Substitutions in a nanobody against a HEPN domain-containing protein

The surface that the nanobody covered on this HEPN domain-containing protein was mostly helical. One stretch offered hydrophobic and aromatic side chains beside a lysine, while another mixed leucines with acidic residues. All structures and outcomes here were computed rather than measured, so the predicted effects on binding may be mistaken.

Target sequence: MDNAKFAETRQWLIKSQRDLKAAYVLLINNEESLLDAVVYHCQQAAEKALKAYLTYQEQVVKKTHDLDVLLDICSLFEPGFHDLKDIADTLTPYATEFRYPGDVIEPERSEAEEALEMATLVLDFVIQKLPSEFDRE

Starting nanobody: QVQLVESGGGLVQAGGSLRLSCAASGSTISNYGVGWYRQAPGKERELVAAILVSVGITYYADSVKGRFTISRDNAKNTVYLQMNSLKPEDTAVYYCAAERFAPGLKYWGQGTQVTVSS

Predicted starting complex, target first:
């Protein structure tokens, strides 16, 4: 891996960690009016973690929010990514707004809590499959 | 199922330092968020710092940013709070809590007293 791809991998991880932090901070401070933001950030954290892995594997990173698409490619290098399929199915819809004029669809707190655990697991799995120089201090 | 024991509290002069430990037993806390809370007499318990143990993501309340550092030692199943530049306003009982959100589980320690004299 050249220095440019290594630096890009690190940038994807940093952005993933920032999204996960945003979700975590909102939940531990009991921001009930922002649960849609929590689940959005959880999806983004997972997406960027998978993109970090693909960048490390020197793959073309598709411009998609569909975690199954990213996960299928990751699985070619590490079969353990297949175990994250249910997480990908749950988080993918959170990237897009389901709200239309006149209708409001809000996640329940339990859904946001589950999303945080799922996104944390994805990021942790990616970090474990990368060389230790990508670990956070 | 998780038991938490805080230690490291005591009396210290303003400007001094202390390191608190939150030792967990019964189960690993690697899948938990661990928070340090404090409660001064007559006040509500407030979150001071927190860490998502598996990924090392941290949070700090504004009142302690730059002075306190939360960290983990997975081998010892322990979370630490390094407290520097202590102020009399930091005087409180400090509690650690280990929390999972799904399912919603939260375990508290018994607390350790920190007293900062002016």
């Amino acid at each position: 891996m050249d220095n440019a791809k290594f630096a890009e991998t690190r940038q994807w991880l940093i952005k993933s960690q920032r999204d996960l932090k945003a979700a975590y901070v909102l939940l531990i401070n009991n921001e009930e009016s922002l649960l849609d933001a929590v689940v959005y950030h959880c999806q983004q954290a997972a997406e960027k973690a998978l993109k970090a892995y693909l960048t490390y594997q020197e793959q073309v990173v598709k411009k998609t929010h569909d975690l199954d698409v990213l996960l299928d490619i990751c699985s070619l290098f590490e079969p353990g990514f297949h175990d994250l399929k249910d997480i990908a199915d749950t988080l993918t819809p959170y990237a897009t707004e389901f709200r239309y004029p006149g209708d409001v669809i809000e996640p329940e707190r339990s859904e946001a809590e589950e999303a945080l655990e799922m996104a944390t697991l994805v990021l942790d799995f990616v970090i474990q499959k990368l060389p230790s120089e990508f670990d956070r201090e | 199922q998780v038991q938490l024991v805080e230690s490291g509290g005591g009396l210290v002069q303003a400007g001094g330092s202390l390191r608190l430990s939150c030792a967990a037993s019964g189960s690993t806390i690697s899948n938990y968020g661990v928070g340090w809370y404090r409660q001064a007499p007559g006040k509500e318990r407030e979150l001071v710092a927190a860490i998502l143990v598996s990924v090392g993501i941290t949070y700090y309340a504004d009142s302690v940013k730059g002075r306190f550092t939360i960290s983990r030692d997975n081998a010892k199943n322990t979370v630490y709070l390094q407290m520097n530049s202590l102020k009399p306003e930091d005087t409180a009982v400090y509690y650690c809590a280990a929390e999972r959100f799904a399912p919603g589980l939260k375990y508290w320690g018994q607390g350790t007293q920190v007293t900062v004299s002016s």

Numbering was sequential along each chain, without an antibody scheme. At the start, the nanobody's CDR2 lay across target residues Q17 to I28 and reached T120, L123 and D124. Its framework L47 touched target I28, and its CDR3 met target E113, E114, L116 and E117. Each mutant carried one nanobody substitution and was compared with the incumbent, the best design up to that point.

L52F, in CDR2, scored far below the starting design. The leucine had rested against target L20 and Y24, but with phenylalanine the complex could not be modelled reliably. The ring was also hydrophobic, so its bulk or shape was the likely problem.

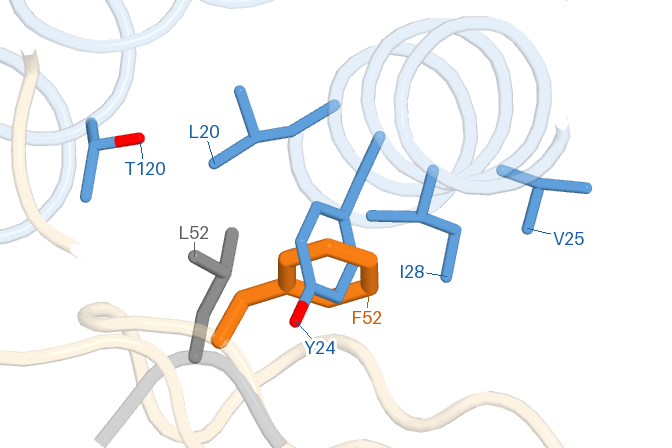
L52F laid onto the earlier pose near target L20, Y24 and T120, with the old side chain gray, the new one orange and target residues blue. Dashes in these pictures mark polar contacts in a single prediction; the discussion ignores those that don't recur across predictions.

N31S, in CDR1, was predicted to be harmless. The asparagine had only grazed target E117, and the serine made no lasting contact, so there was apparently little to lose. The starting design remained the incumbent.

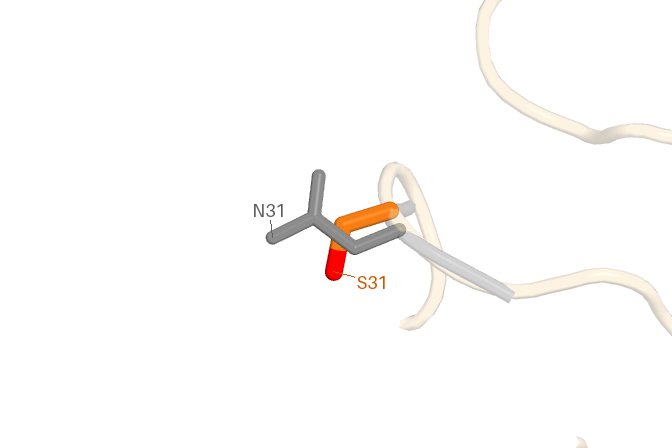
N31S, with no target residue close enough to be drawn.

S30Y, also in CDR1, was predicted to bind better. The serine had no consistent contact with the target, whereas the tyrosine lay against target D124 and hydrogen-bonded to it. A longer side chain with a hydrogen-bond donor seemed to bridge the gap to this carboxylate. The mutant became the incumbent.

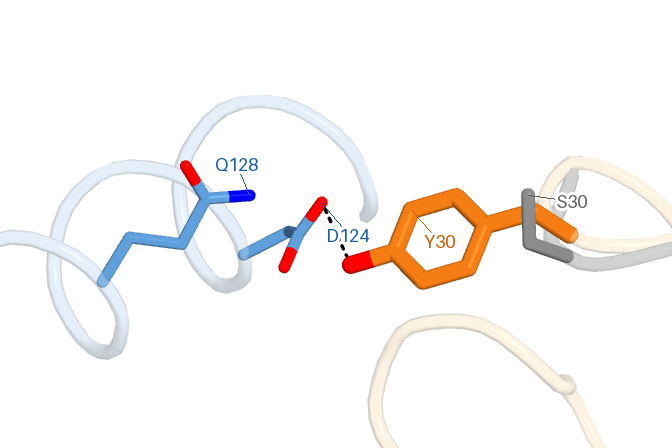
S30Y near target D124 and Q128.

A102S, in CDR3, scored level with the incumbent and was not kept. Alanine and serine both touched target E114 and made a backbone hydrogen bond with target E117. The small hydroxyl evidently fitted but added no contact.

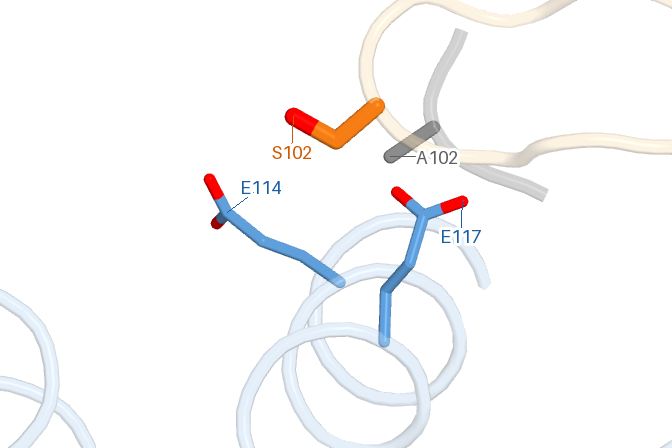
A102S near target E114 and E117.

With L52D, the modelled interaction became much weaker. No dependable binding arrangement emerged, and leucine was retained. Aspartate would have put a charge against target L20 and Y24, shedding water without an obvious partner to compensate. Together with L52F, this suggested that the position needed both hydrophobicity and a suitable shape.

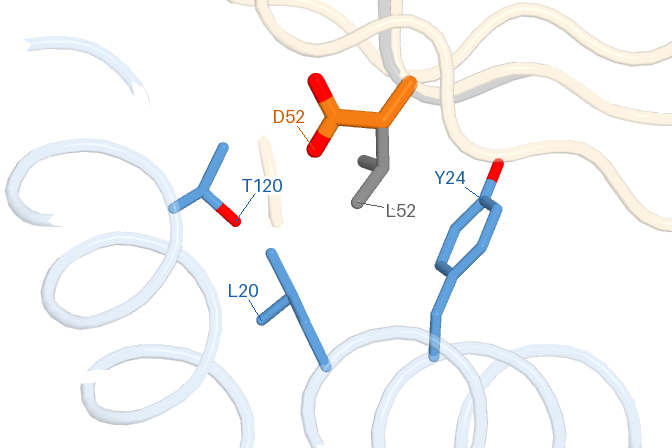
L52D laid onto the earlier pose near target L20, Y24 and T120.

F101M, in CDR3, made no appreciable difference to the score. Methionine preserved the contact with target E113 and the backbone hydrogen bond with E117, but lost phenylalanine's contact with L116. Elsewhere, nanobody S54 came against target D124. An aromatic ring did not appear essential here, though the incumbent kept its phenylalanine.

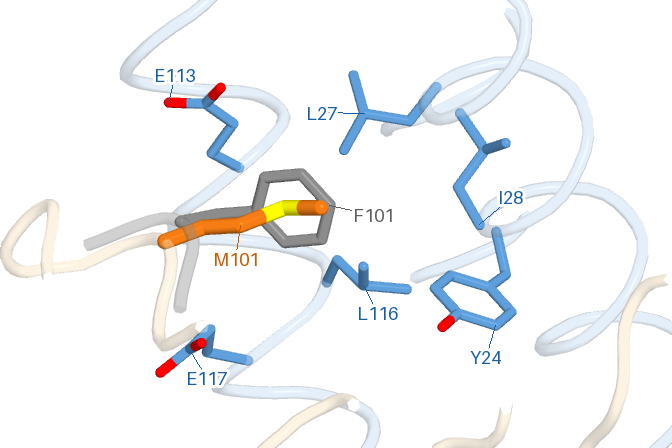
F101M near target E113, L116 and E117.

A102P was far inferior by the score and was dropped. Alanine had touched target E114 and hydrogen-bonded through its backbone with E117, while the proline mutant had no trustworthy placement on the target. Proline lacks a backbone NH and restricts loop geometry, and either property could have disrupted that bond.

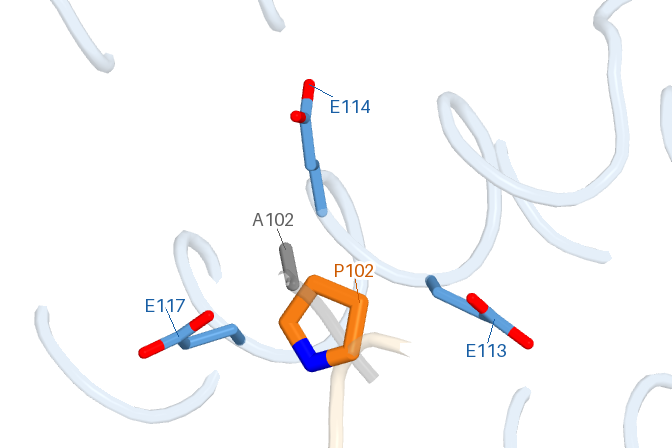
A102P near target E113, E114 and E117.

Y30R left the modelled interaction about as strong as before. A salt bridge with target D124 replaced tyrosine's hydrogen bond and close contact, and nanobody S54 also touched D124. Charge pairing seemed to be an equivalent way of engaging the aspartate, so Y30 stayed.

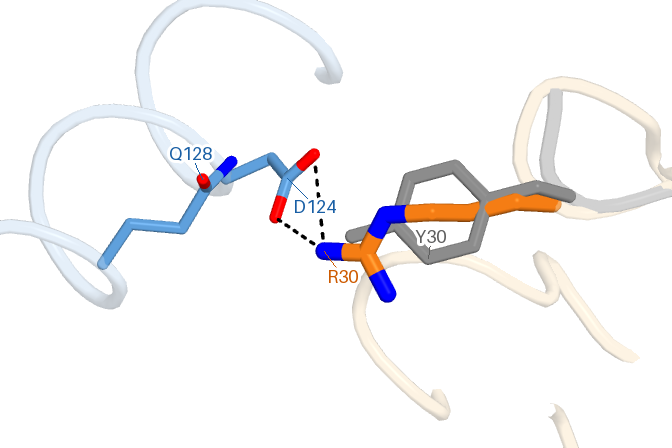
Y30R near target D124 and Q128.

F101Y was superior by the score and became the incumbent, alongside Y30. Tyrosine kept the contact with target E113 and the backbone hydrogen bond with E117, but lost L116, and nanobody A102 lost its contact with target E114. In CDR2, S54 gained contact with target D124, T58 a backbone hydrogen bond with target K21, and Y59 contact with target Y24. The added hydroxyl had no evident partner, so the benefit may have come from a small resettling of the whole interface. The S54 contact alone was an unlikely cause, having also appeared in mutants that brought no gain.

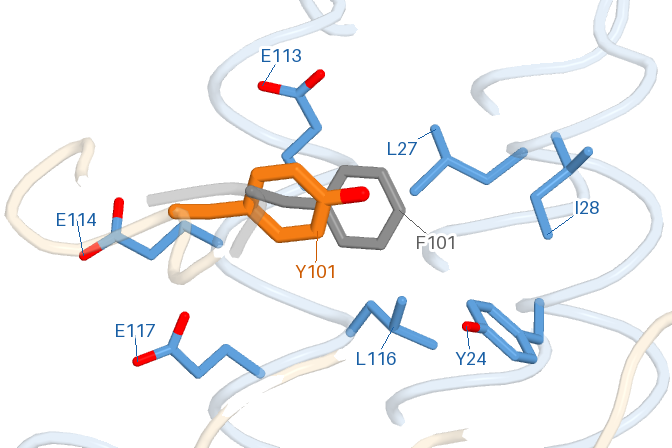
F101Y near target Y24, L27, I28, E113, L116 and E117.

V55T, in CDR2, was predicted to be very harmful and was discarded. Valine had nestled against target T120, L123 and D124, whereas the threonine mutant's position on the target was uncertain. The two residues are nearly the same shape, which suggested that a hydroxyl in place of a methyl was poorly tolerated beside L123.

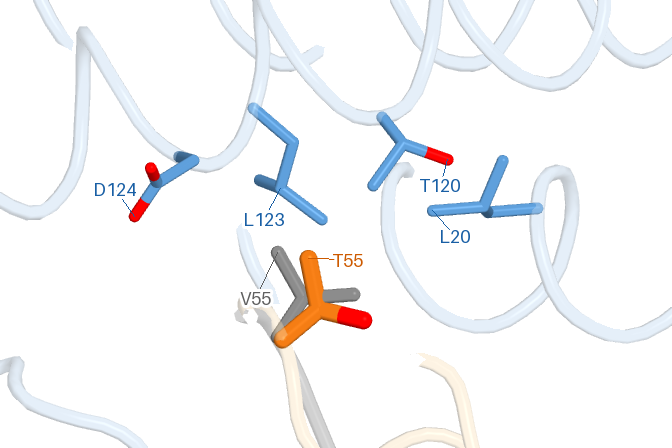
V55T laid onto the earlier pose near target L20, T120, L123 and D124.

I57D, also in CDR2, was predicted to bind far worse. Isoleucine had lain along target Q17 and K21, and aspartate yielded no credible model of the complex. Although a carboxylate might have paired with the lysine, the site probably depended on nonpolar contact with the carbon portions of those side chains. Isoleucine stayed.

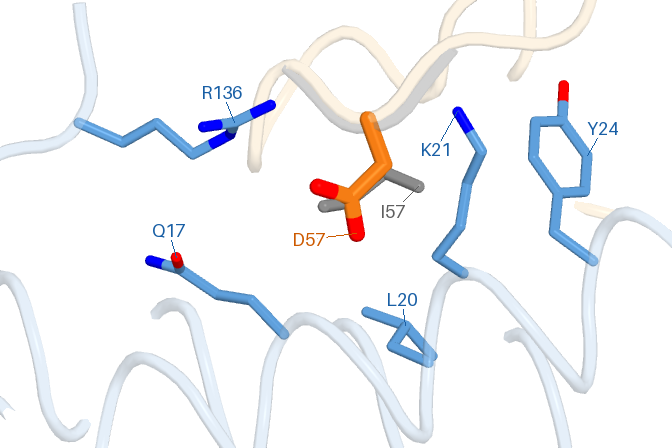
I57D laid onto the earlier pose near target Q17, L20, K21 and R136.

A102H scored below the incumbent and was set aside. Histidine retained the backbone hydrogen bond with target E117 and added a contact with E114, so the contacts did not explain the decline. Since serine had been tolerated, the ring may have been too large for the loop to hold comfortably.

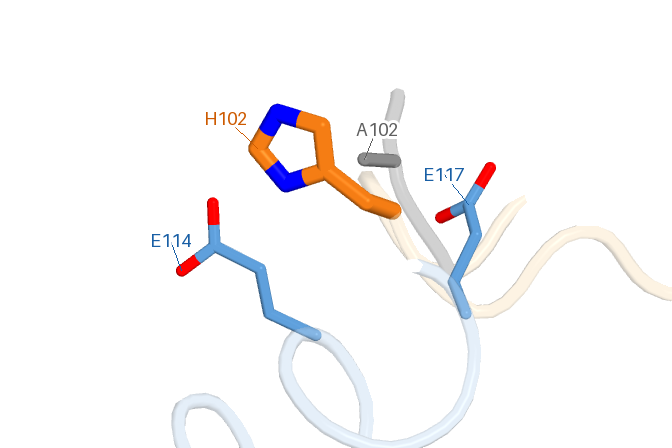
A102H near target E114 and E117.

For Y30H, the score was essentially unchanged, and tyrosine was again retained. Histidine kept a hydrogen bond with target D124 without lying as closely against it, while nanobody Y101 gained contact with target E117. Tyrosine, arginine and histidine had performed alike, which pointed to a polar interaction with D124 as the useful feature.

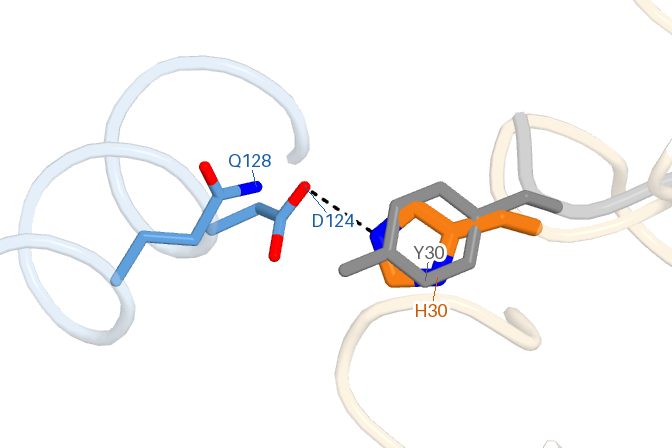
Y30H near target D124 and Q128.

Y59N, in CDR2, greatly weakened the modelled interaction and was not carried forward. In the incumbent, tyrosine covered target Y24, V25 and I28 and hydrogen-bonded to N29. Asparagine still touched V25 and I28 but lost both Y24 and N29. It was probably too short to span the patch, although the two losses could not be weighed separately.

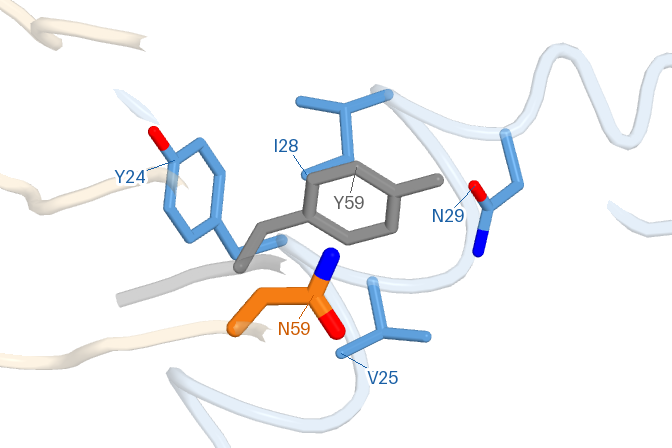
Y59N near target Y24, V25, I28 and N29.

A102E scored far below the incumbent. Alanine had made its backbone hydrogen bond with target E117, but the glutamate mutant could not be placed with any certainty. A larger, negatively charged side chain near target E114 and E117 plausibly brought both crowding and repulsion.

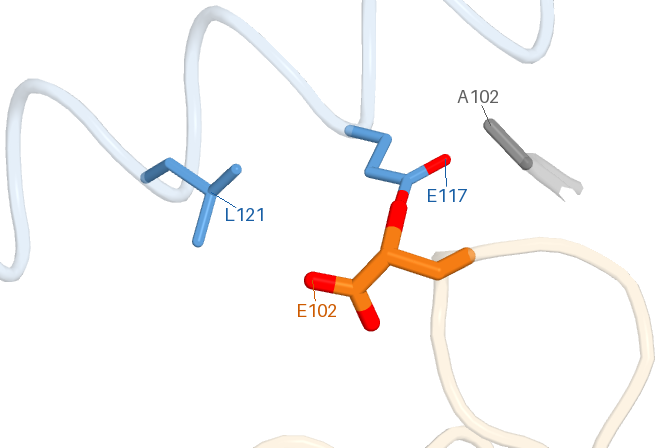
A102E near target E117 and L121.

The best design overall was S30Y+F101Y. It was predicted to bind far better than the starting nanobody, and its interface was modelled with confidence.

Final nanobody: QVQLVESGGGLVQAGGSLRLSCAASGSTIYNYGVGWYRQAPGKERELVAAILVSVGITYYADSVKGRFTISRDNAKNTVYLQMNSLKPEDTAVYYCAAERYAPGLKYWGQGTQVTVSS

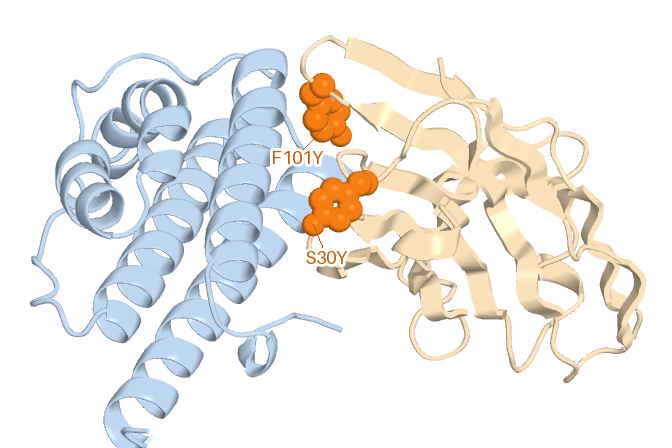
The final complex, with the target pale blue, the nanobody pale orange and the side chains that differ from the start as orange spheres.

For this target, the predictions favored a closely fitted, hydrophobic CDR2: L52 against target L20 and Y24, V55 against target T120, L123 and D124, and I57 along target Q17 and K21. They also favored a long aromatic residue at nanobody position 59, where tyrosine spanned target Y24, V25 and I28 and reached N29. Extra bulk or negative charge at 52, a hydroxyl at 55, negative charge at 57 and a short polar residue at 59 were the changes to avoid.

On the target's acidic side, the predictions favored a side chain at nanobody position 30 able to reach and bond with target D124, whether tyrosine, arginine or histidine. Tyrosine was preferred at 101, and a small residue such as alanine or serine at 102, with both positions making backbone hydrogen bonds to target E117. Proline, histidine and glutamate were disfavored at 102. Nanobody R100 formed a salt bridge with target E117, and L47 and A50 touched target I28 and Y24, respectively, but these positions were never varied, so their importance remained untested.